# Minibinder substitutions against a winged helix-turn-helix transcriptional regulator

The target was a winged helix-turn-helix transcriptional regulator from Verrucomicrobiae, possibly one domain of the full protein.

Target sequence: MRSIKKSPIVVTSPPPKQKLSRPALEKVAGIFSAFADATRLSILQELRGGRLSVGELVANLGTSQANISKHLKLLHQAGLLTREREGLQVFYKVSEDSVYEMCQFACKRLNENAQASITEDYFI

Starting minibinder: GEEELEALKRAIAARMKALIEEIIERLKNETFDREELMALQDELDEAEDILVATGEVDDALMERADKYMNAQARKVHEAERRRAQQ

Co-folded model of the target and the binder:
């Protein structure tokens, strides 16, 4: 076990290791881009209660199956959803609950700024 | 370069669209059992996943594929129901 000199605890931020490469930054940006769509946020909102089929999401969101399928594939490719097959039906669920931490960050910012606007309470 | 990458994406997208069209033609003209239709759905899903990854998605094509897949699923279900009643 290597003995290293302990630095003071950094309360506000961790120490930087090194800067991310351009390709690594593009991967991070891809994850943010997956959240940056109202239909995809609606899908994440619907999935809070557990997995849903493509047909259930179409019914709940009132848009075409092709549009829902496109957005589901984009979310799945970003690693935000898992896909499960059961017979002739395909189901999606959130890959892990920490996915919602991104949504909650944005919602928290909007709620804190919305003390002058009383018409919304953001939660996804 | 960047121009070569975009040309590759377009070529891949064109190939995936052609595969999806072939799947649609099979759905229109063939009879499937449950296992065969599940395998064809997997092929369609993979082609659509690749197409979405290129960024050159064709919503109308995907809607047509879904239409014929759903129609075949109904036919398979009805055929299984009839056999169970004999």
């Amino acid at each position: 076990m290597r003995s290293i000199k302990k630095s003071p605890i950094v309360v506000t931020s961790p120490p930087p290791k090194q800067k991310l490469s351009r390709p690594a930054l593009e991967k991070v940006a891809g994850i943010f881009s997956a959240f940056a769509d109202a239909t995809r946020l609606s899908i994440l909102q619907e999935l809070r209660g557990g997995r849903l089929s493509v047909g259930e999401l179409v019914a709940n969101l009132g848009t075409s199956q092709a549009n829902i399928s496109k957005h589901l594939k984009l979310l799945h490719q970003a690693g935000l959803l898992t896909r499960e097959r059961e017979g002739l039906q395909v189901f999606y669920k959130v890959s892990e609950d920490s996915v919602y931490e991104m949504c909650q960050f944005a919602c928290k910012r909007l709620n804190e700024n919305a003390q002058a606007s009383i018409t919304e309470d953001y939660f996804i | 370069g960047e121009e070569e990458l975009e040309a590759l994406k377009r070529a891949i997208a064109a190939r995936m669209k052609a595969l999806i069209e072939e799947i649609i033609e099979r759905l229109k003209n063939e009879t499937f059992d449950r296992e065969e239709l599940m395998a064809l759905q997997d092929e369609l899903d993979e082609a659509e996943d690749i197409l979405v990854a290129t960024g050159e998605v064709d919503d109308a094509l995907m809607e047509r594929a879904d239409k014929y897949m759903n129609a075949q699923a109904r036919k398979v279900h009805e055929a299984e129901r009839r056999r169970a009643q004999q």

All structures and outcomes here came from computational predictions, and no affinity was measured.

## Trial 1: p.Glu48Asp

In the starting design, which served as the first working design, Glu48 of helix 2 lay against target Lys73 and formed a salt bridge with it. Introducing p.Glu48Asp gave a decline in predicted binding. The variant could not be placed reliably on the target and was dropped. Aspartate keeps the charge but is one methylene shorter, so lost reach was the likely cause.

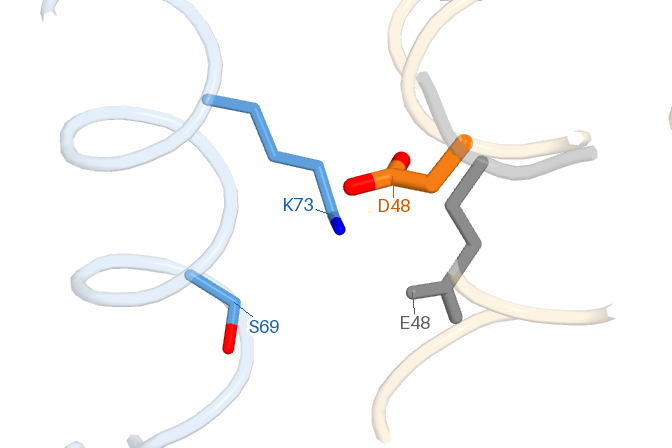
p.Glu48Asp overlaid on the earlier pose near target Ser69 and Lys73, with the old side chain gray, the new one orange and target residues blue. Throughout, dashed lines are the polar contacts of just the one model drawn; the text counts only contacts that most of the models share.

## Trial 2: p.Gln41Phe

Binder Gln41, also in helix 2, rested on Arg85 in a target strand. With p.Gln41Phe, the prediction was that binding would be compromised. No dependable binding mode emerged, and the substitution was discarded. A rigid aromatic ring may have been too bulky for a site that had held a flexible polar group.

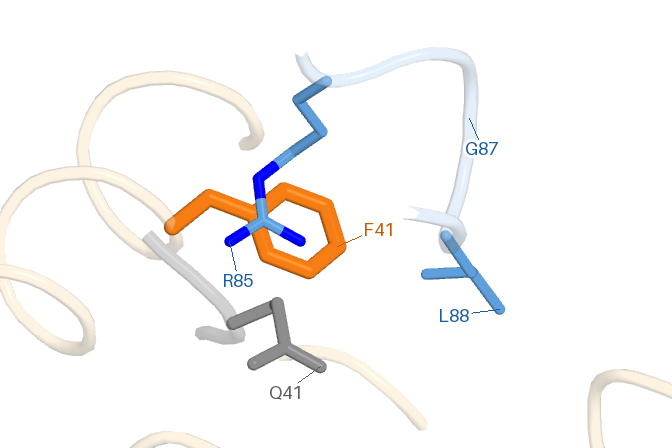
p.Gln41Phe with target Arg85, Gly87 and Leu88.

## Trial 3: p.Asp49Leu

Asp49 in binder helix 2 packed against target Lys73, formed salt bridges with Lys73 and Arg83, and made a backbone hydrogen bond to Gln77. For variant p.Asp49Leu, predicted affinity decreased relative to the working design. Its placement was uncertain, and Asp49 stayed. Leucine probably left the neighboring positive charges without a partner.

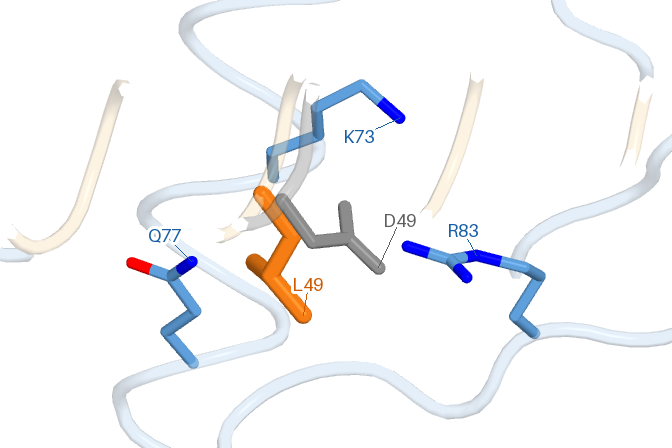
p.Asp49Leu overlaid on the earlier pose, with target Lys73, Gln77 and Arg83.

## Trial 4: p.Asp45Gln

One helical turn earlier, binder Asp45 formed salt bridges with target Lys73 and Arg85. The predicted consequence of p.Asp45Gln was that binding worsened. The model settled on no convincing complex, so the aspartate was retained. Glutamine can hydrogen-bond but is neutral, which suggested that this basic patch favored a negative charge.

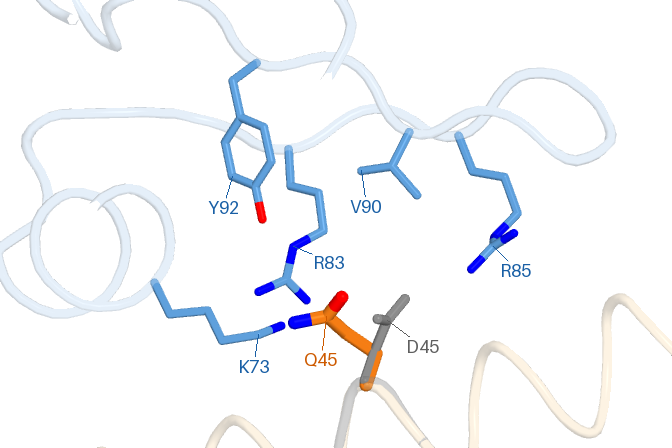
p.Asp45Gln overlaid on the earlier pose, with target Lys73, Arg83, Arg85, Val90 and Tyr92.

## Trial 5: p.Ala53Gln

Ala53, late in binder helix 2, only grazed target Gln77. Introducing p.Ala53Gln brought a decline in computed binding. The variant had no trustworthy pose and was set aside. The faint original contact explained little, although a longer side chain might have crowded the edge of the interface.

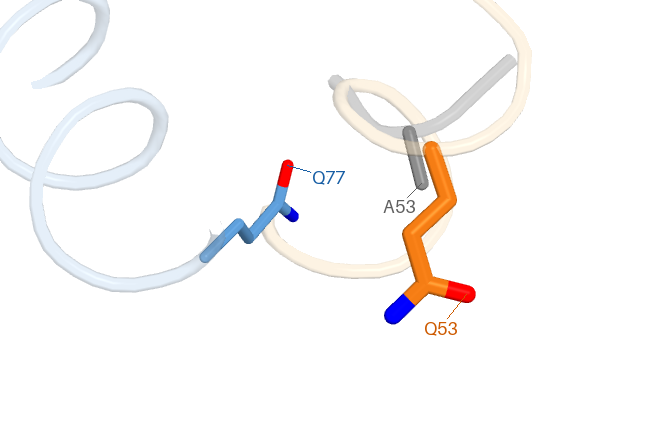
p.Ala53Gln overlaid on the earlier pose, with target Gln77.

## Trial 6: p.Val52Tyr

Binder Val52 in helix 2 sat against Lys73 and Leu74 on a target helix. If p.Val52Tyr were made, the model indicated, binding would probably be compromised. No reliable arrangement was found, and the working design stood. Compact valine suited the nonpolar surface of leucine and the lysine stem, where tyrosine plausibly lacked room.

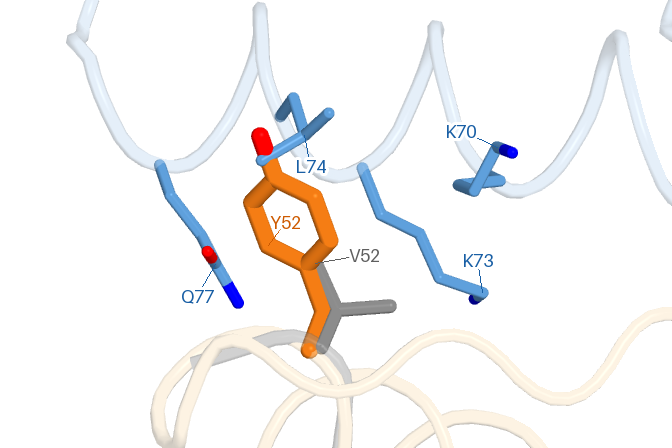
p.Val52Tyr overlaid on the earlier pose, with target Lys70, Lys73, Leu74 and Gln77.

## Trial 7: p.Ala73Ile

Ala73 in binder helix 3 made only glancing contact with Leu88 in a target loop. For variant p.Ala73Ile, predicted affinity increased greatly, and this became the working design.

Ile73 packed against target Leu88. Binder Gln41 also gained packing on Leu88 and a hydrogen bond to its backbone. Binder Asp45 gained a backbone hydrogen bond to target Lys73, while Glu48 lost its salt bridge with that lysine. The larger hydrophobic side chain probably filled a gap beside the leucine and helped seat the binder against the loop.

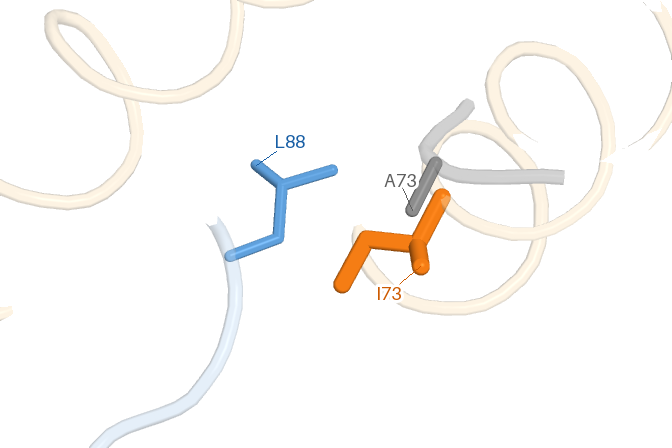
p.Ala73Ile with target Leu88.

## Trial 8: p.Gln41Phe

In the new working design, binder Gln41 lay against target Leu88 and hydrogen-bonded to its backbone. The predicted consequence of p.Gln41Phe in this setting was that binding worsened sharply. The pose was again unresolved, and the substitution was dropped. Phenylalanine had now fared poorly with either alanine or isoleucine at binder position 73, consistent with a site unsuited to a large nonpolar ring.

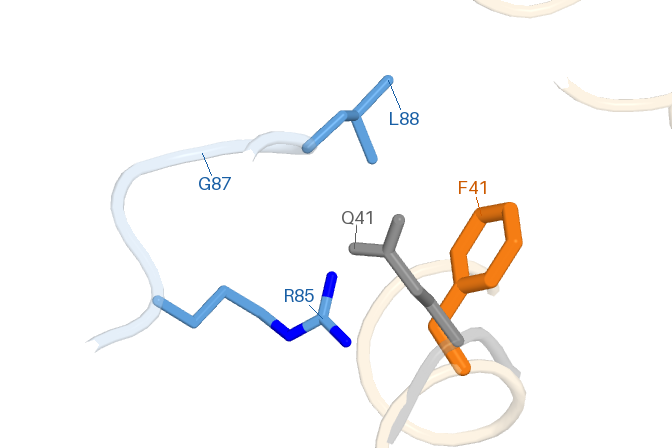
p.Gln41Phe with target Arg85, Gly87 and Leu88.

## Trial 9: p.Glu6Arg

Glu6 in binder helix 1 had no consistent contact with the target. Introducing p.Glu6Arg produced a steep decline in predicted binding. No credible complex was obtained, and Glu6 was kept. The contacts did not explain this result. Reversing the charge might have disturbed the binder's own helices or reduced its attraction to a basic surface.

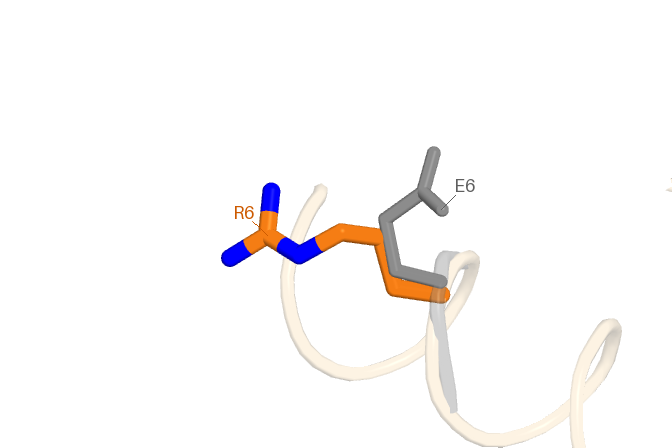
p.Glu6Arg overlaid on the earlier pose, with no target residue near enough to draw.

## Trial 10: p.Gln41Asp

Binder Gln41 still packed against target Leu88 and hydrogen-bonded to its backbone. With p.Gln41Asp, the prediction was that binding would be essentially untouched, and the working design kept glutamine.

Asp41 instead lay against target Arg85 and formed a salt bridge with it, while binder Asp49 lost its bridge to Arg83. These gains and losses may have canceled out. The hydrogen bond to Leu88 thus appeared replaceable when another polar interaction was available.

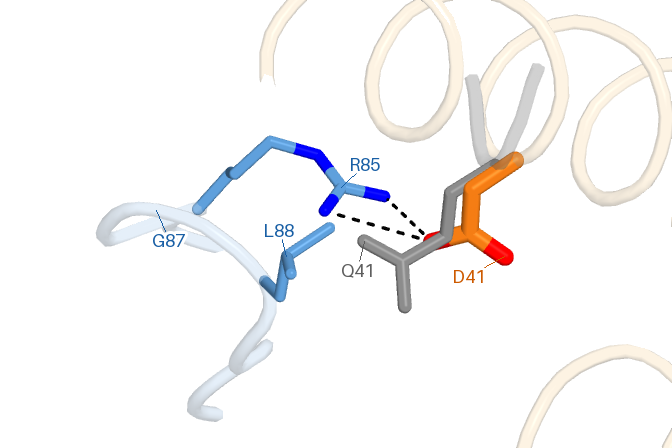
p.Gln41Asp with target Arg85, Gly87 and Leu88.

## Trial 11: p.Asp59His

Asp59, near the start of binder helix 3, formed a salt bridge with target Lys70. For variant p.Asp59His, computed affinity fell far below that of the working design. The variant lacked a well-defined pose and was not kept. Histidine is bulkier and mostly neutral, so it probably could not replace the carboxylate as a partner for lysine.

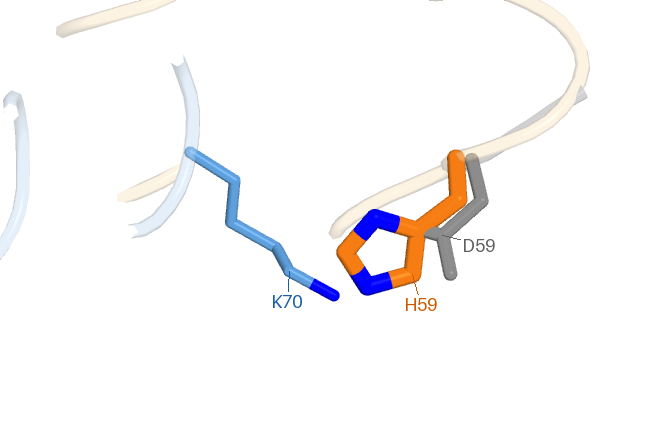
p.Asp59His overlaid on the earlier pose, with target Lys70.

## Trial 12: p.Glu48Asp

By this stage, binder Glu48 rested on target Lys73 without a salt bridge. The modelled consequence of p.Glu48Asp was that binding worsened greatly. Its position on the target could not be established, and Glu48 remained. With no bridge left to lose, the likelier costs were shorter reach for packing and aspartate's weaker tendency to form a helix.

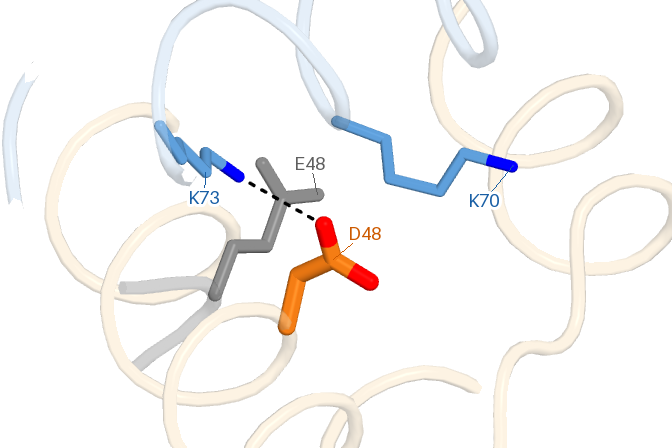
p.Glu48Asp with target Lys70 and Lys73.

## Trial 13: p.Asn70Asp

Asn70 in binder helix 3 hydrogen-bonded to target Gln65. Introducing p.Asn70Asp led to a large decline in predicted binding, and the substitution was discarded.

Asp70 only brushed Gln65, and a new hydrogen bond from binder Gln41 to target Arg85 did not compensate. The two side chains are similar in size, but aspartate cannot normally donate a hydrogen bond, which may have been what Gln65 required.

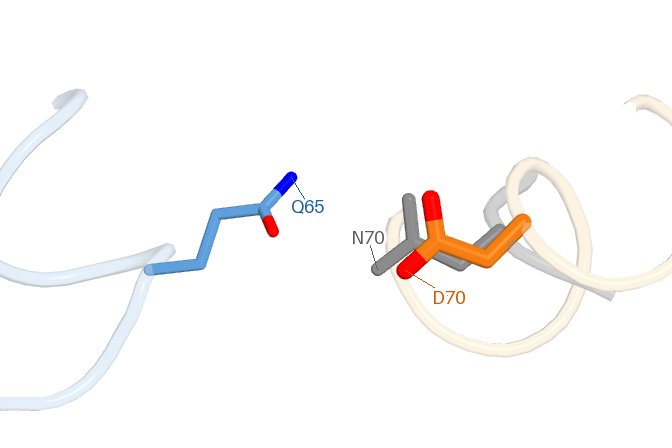
p.Asn70Asp with target Gln65.

## Trial 14: p.Leu37Lys

Leu37 in binder helix 2 made hydrophobic contact with target Leu88. If p.Leu37Lys were made, the model indicated, binding would probably be severely compromised, so leucine was retained.

The binder shifted on the target, leaving Lys37 in marginal contact with Gln77, and binder Asp49 no longer packed against target Lys73. A charge in the nonpolar cluster around Leu88 likely undid an anchor for the original pose.

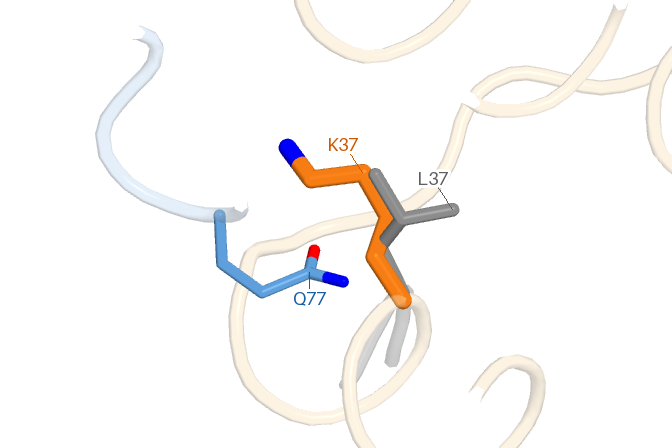
p.Leu37Lys with target Gln77, showing the old binder overlaid on the new pose.

## Trial 15: p.Asp66Thr

Asp66 in binder helix 3 lay against target Gln65 and hydrogen-bonded to the backbone of target Ala66. For variant p.Asp66Thr, predicted affinity increased. It became the working design, now carrying p.Ala73Ile + p.Asp66Thr.

Thr66 kept the packing on Gln65 but lost the hydrogen bond, so the contacts did not account for the gain. A neutral side chain may have been easier to partly bury against the glutamine than a carboxylate.

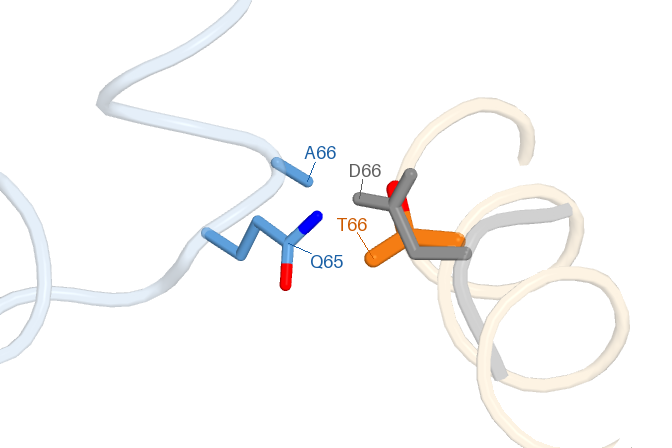
p.Asp66Thr with target Gln65 and Ala66.

## Trial 16: p.Met38Gln

Met38 in binder helix 2 covered Gly87 and Leu88 of the target loop. The predicted consequence of p.Met38Gln was that binding worsened substantially. No firm binding mode was found, and methionine stayed. Glutamine has a similar length but a polar tip, which pointed to hydrophobic character as the useful property here.

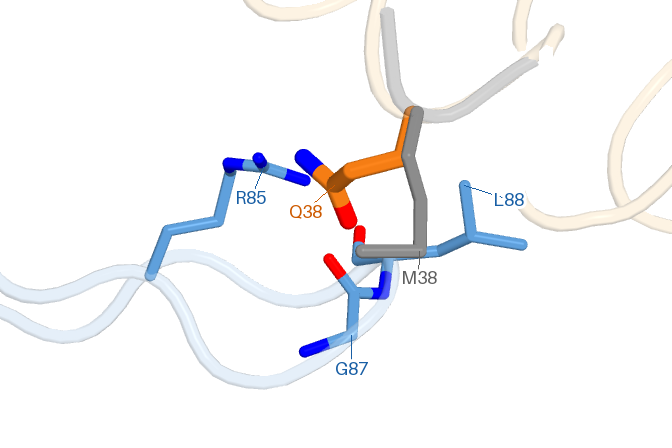
p.Met38Gln overlaid on the earlier pose, with target Arg85, Gly87 and Leu88.

## Trial 17: p.Arg34His

Arg34, early in binder helix 2, lightly touched target Gly87 and Leu88. Introducing p.Arg34His gave a large decline in computed binding. The modelled complex was unreliable, and the working design was unchanged. Such faint contacts did not explain a loss of this size, though arginine might have supported the binder's own fold.

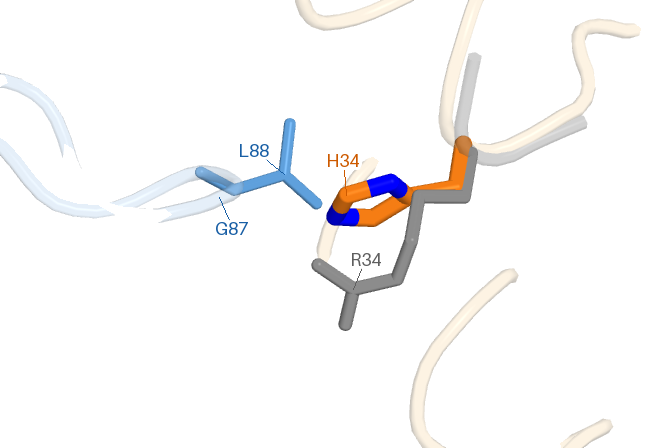
p.Arg34His overlaid on the earlier pose, with target Gly87 and Leu88.

## Trial 18: p.Glu63Lys

Glu63 in binder helix 3 rested on target Ala66. With p.Glu63Lys, the prediction was that binding would be badly compromised. The variant could not be positioned with any certainty and was dropped. Glu63 had no salt bridge to the target, so the cause was unclear, but added positive charge may have been unfavorable near a helix bearing lysines.

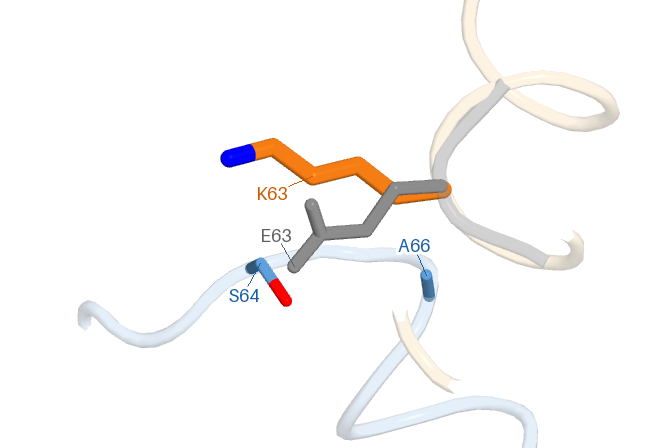
p.Glu63Lys overlaid on the earlier pose, with target Ser64 and Ala66.

## Trial 19: p.Glu48Trp

Binder Glu48 still packed against target Lys73. For variant p.Glu48Trp, predicted affinity roughly matched that of the working design, which kept glutamate.

Trp48 spread across target Ala66, Ser69 and Lys73, while binder Met62 lost its packing on target Lys70, perhaps offsetting the broader contact. Together with the aspartate results, this suggested that position 48 needed reach more than negative charge.

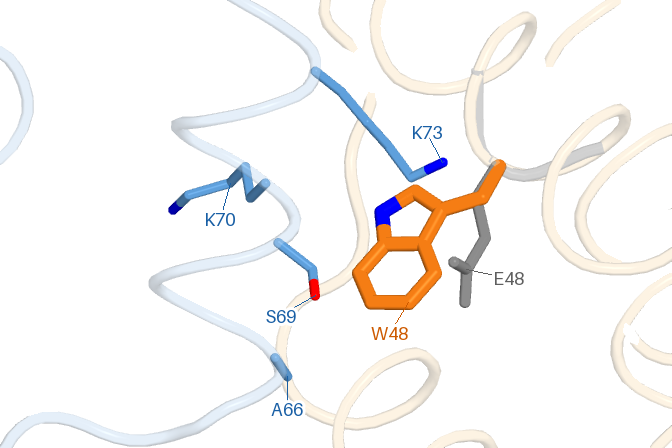
p.Glu48Trp with target Ala66, Ser69, Lys70 and Lys73.

## Final design

The best design overall carried p.Asp66Thr + p.Ala73Ile. It was predicted to bind far better than the starting design, and its interface was modelled with confidence.

Final sequence: GEEELEALKRAIAARMKALIEEIIERLKNETFDREELMALQDELDEAEDILVATGEVDDALMERATKYMNAQIRKVHEAERRRAQQ

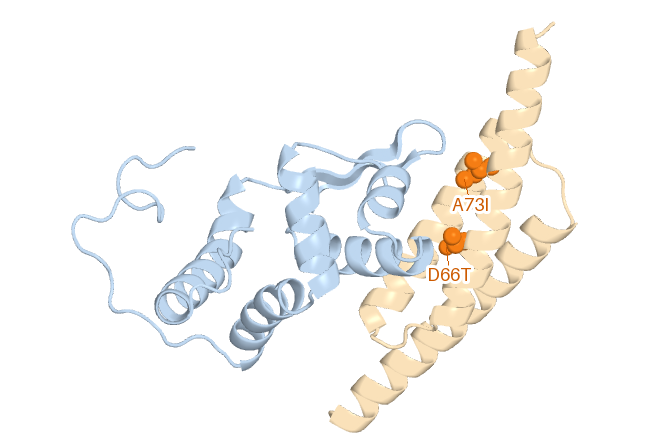
The whole final complex, with the target pale blue, the binder pale orange and the side chains that differ from the start as orange spheres.

## What the target wanted from a binder

The predictions favored a hydrophobic cluster around the target's Gly87–Leu88 loop, built from binder Leu37, Met38 and Ile73. Enlarging Ala73 to isoleucine gave the largest predicted gain, whereas lysine at 37 or glutamine at 38 cost heavily. Nearby binder position 41 accepted glutamine or aspartate, but not phenylalanine.

They also favored acidic residues facing the target's basic side chains. In the final design, binder Asp45 paired with target Lys73, Asp49 with Lys73 and Arg83, and Asp59 with Lys70, and each replacement tried at these positions lowered predicted binding. Binder Asp42 paired with target Arg85, though it was never varied.

Along the target's helical surface, the predictions preferred compact valine to tyrosine at binder position 52, and a longer side chain, glutamate or tryptophan, at 48. Binder Val57 and Met62, both untested, packed against target Lys70. Target Gln65 was best matched by neutral polar partners, Thr66 and Asn70, rather than aspartates.

The changes to avoid, on these predictions, were removing the paired carboxylates, making the Leu88 cluster polar, adding aromatic bulk at binder positions 41 or 52, shortening Glu48, and reversing the charge of Glu6 or Glu63. Having little target contact did not make a position safe to change, as binder Glu6, Arg34 and Ala53 showed.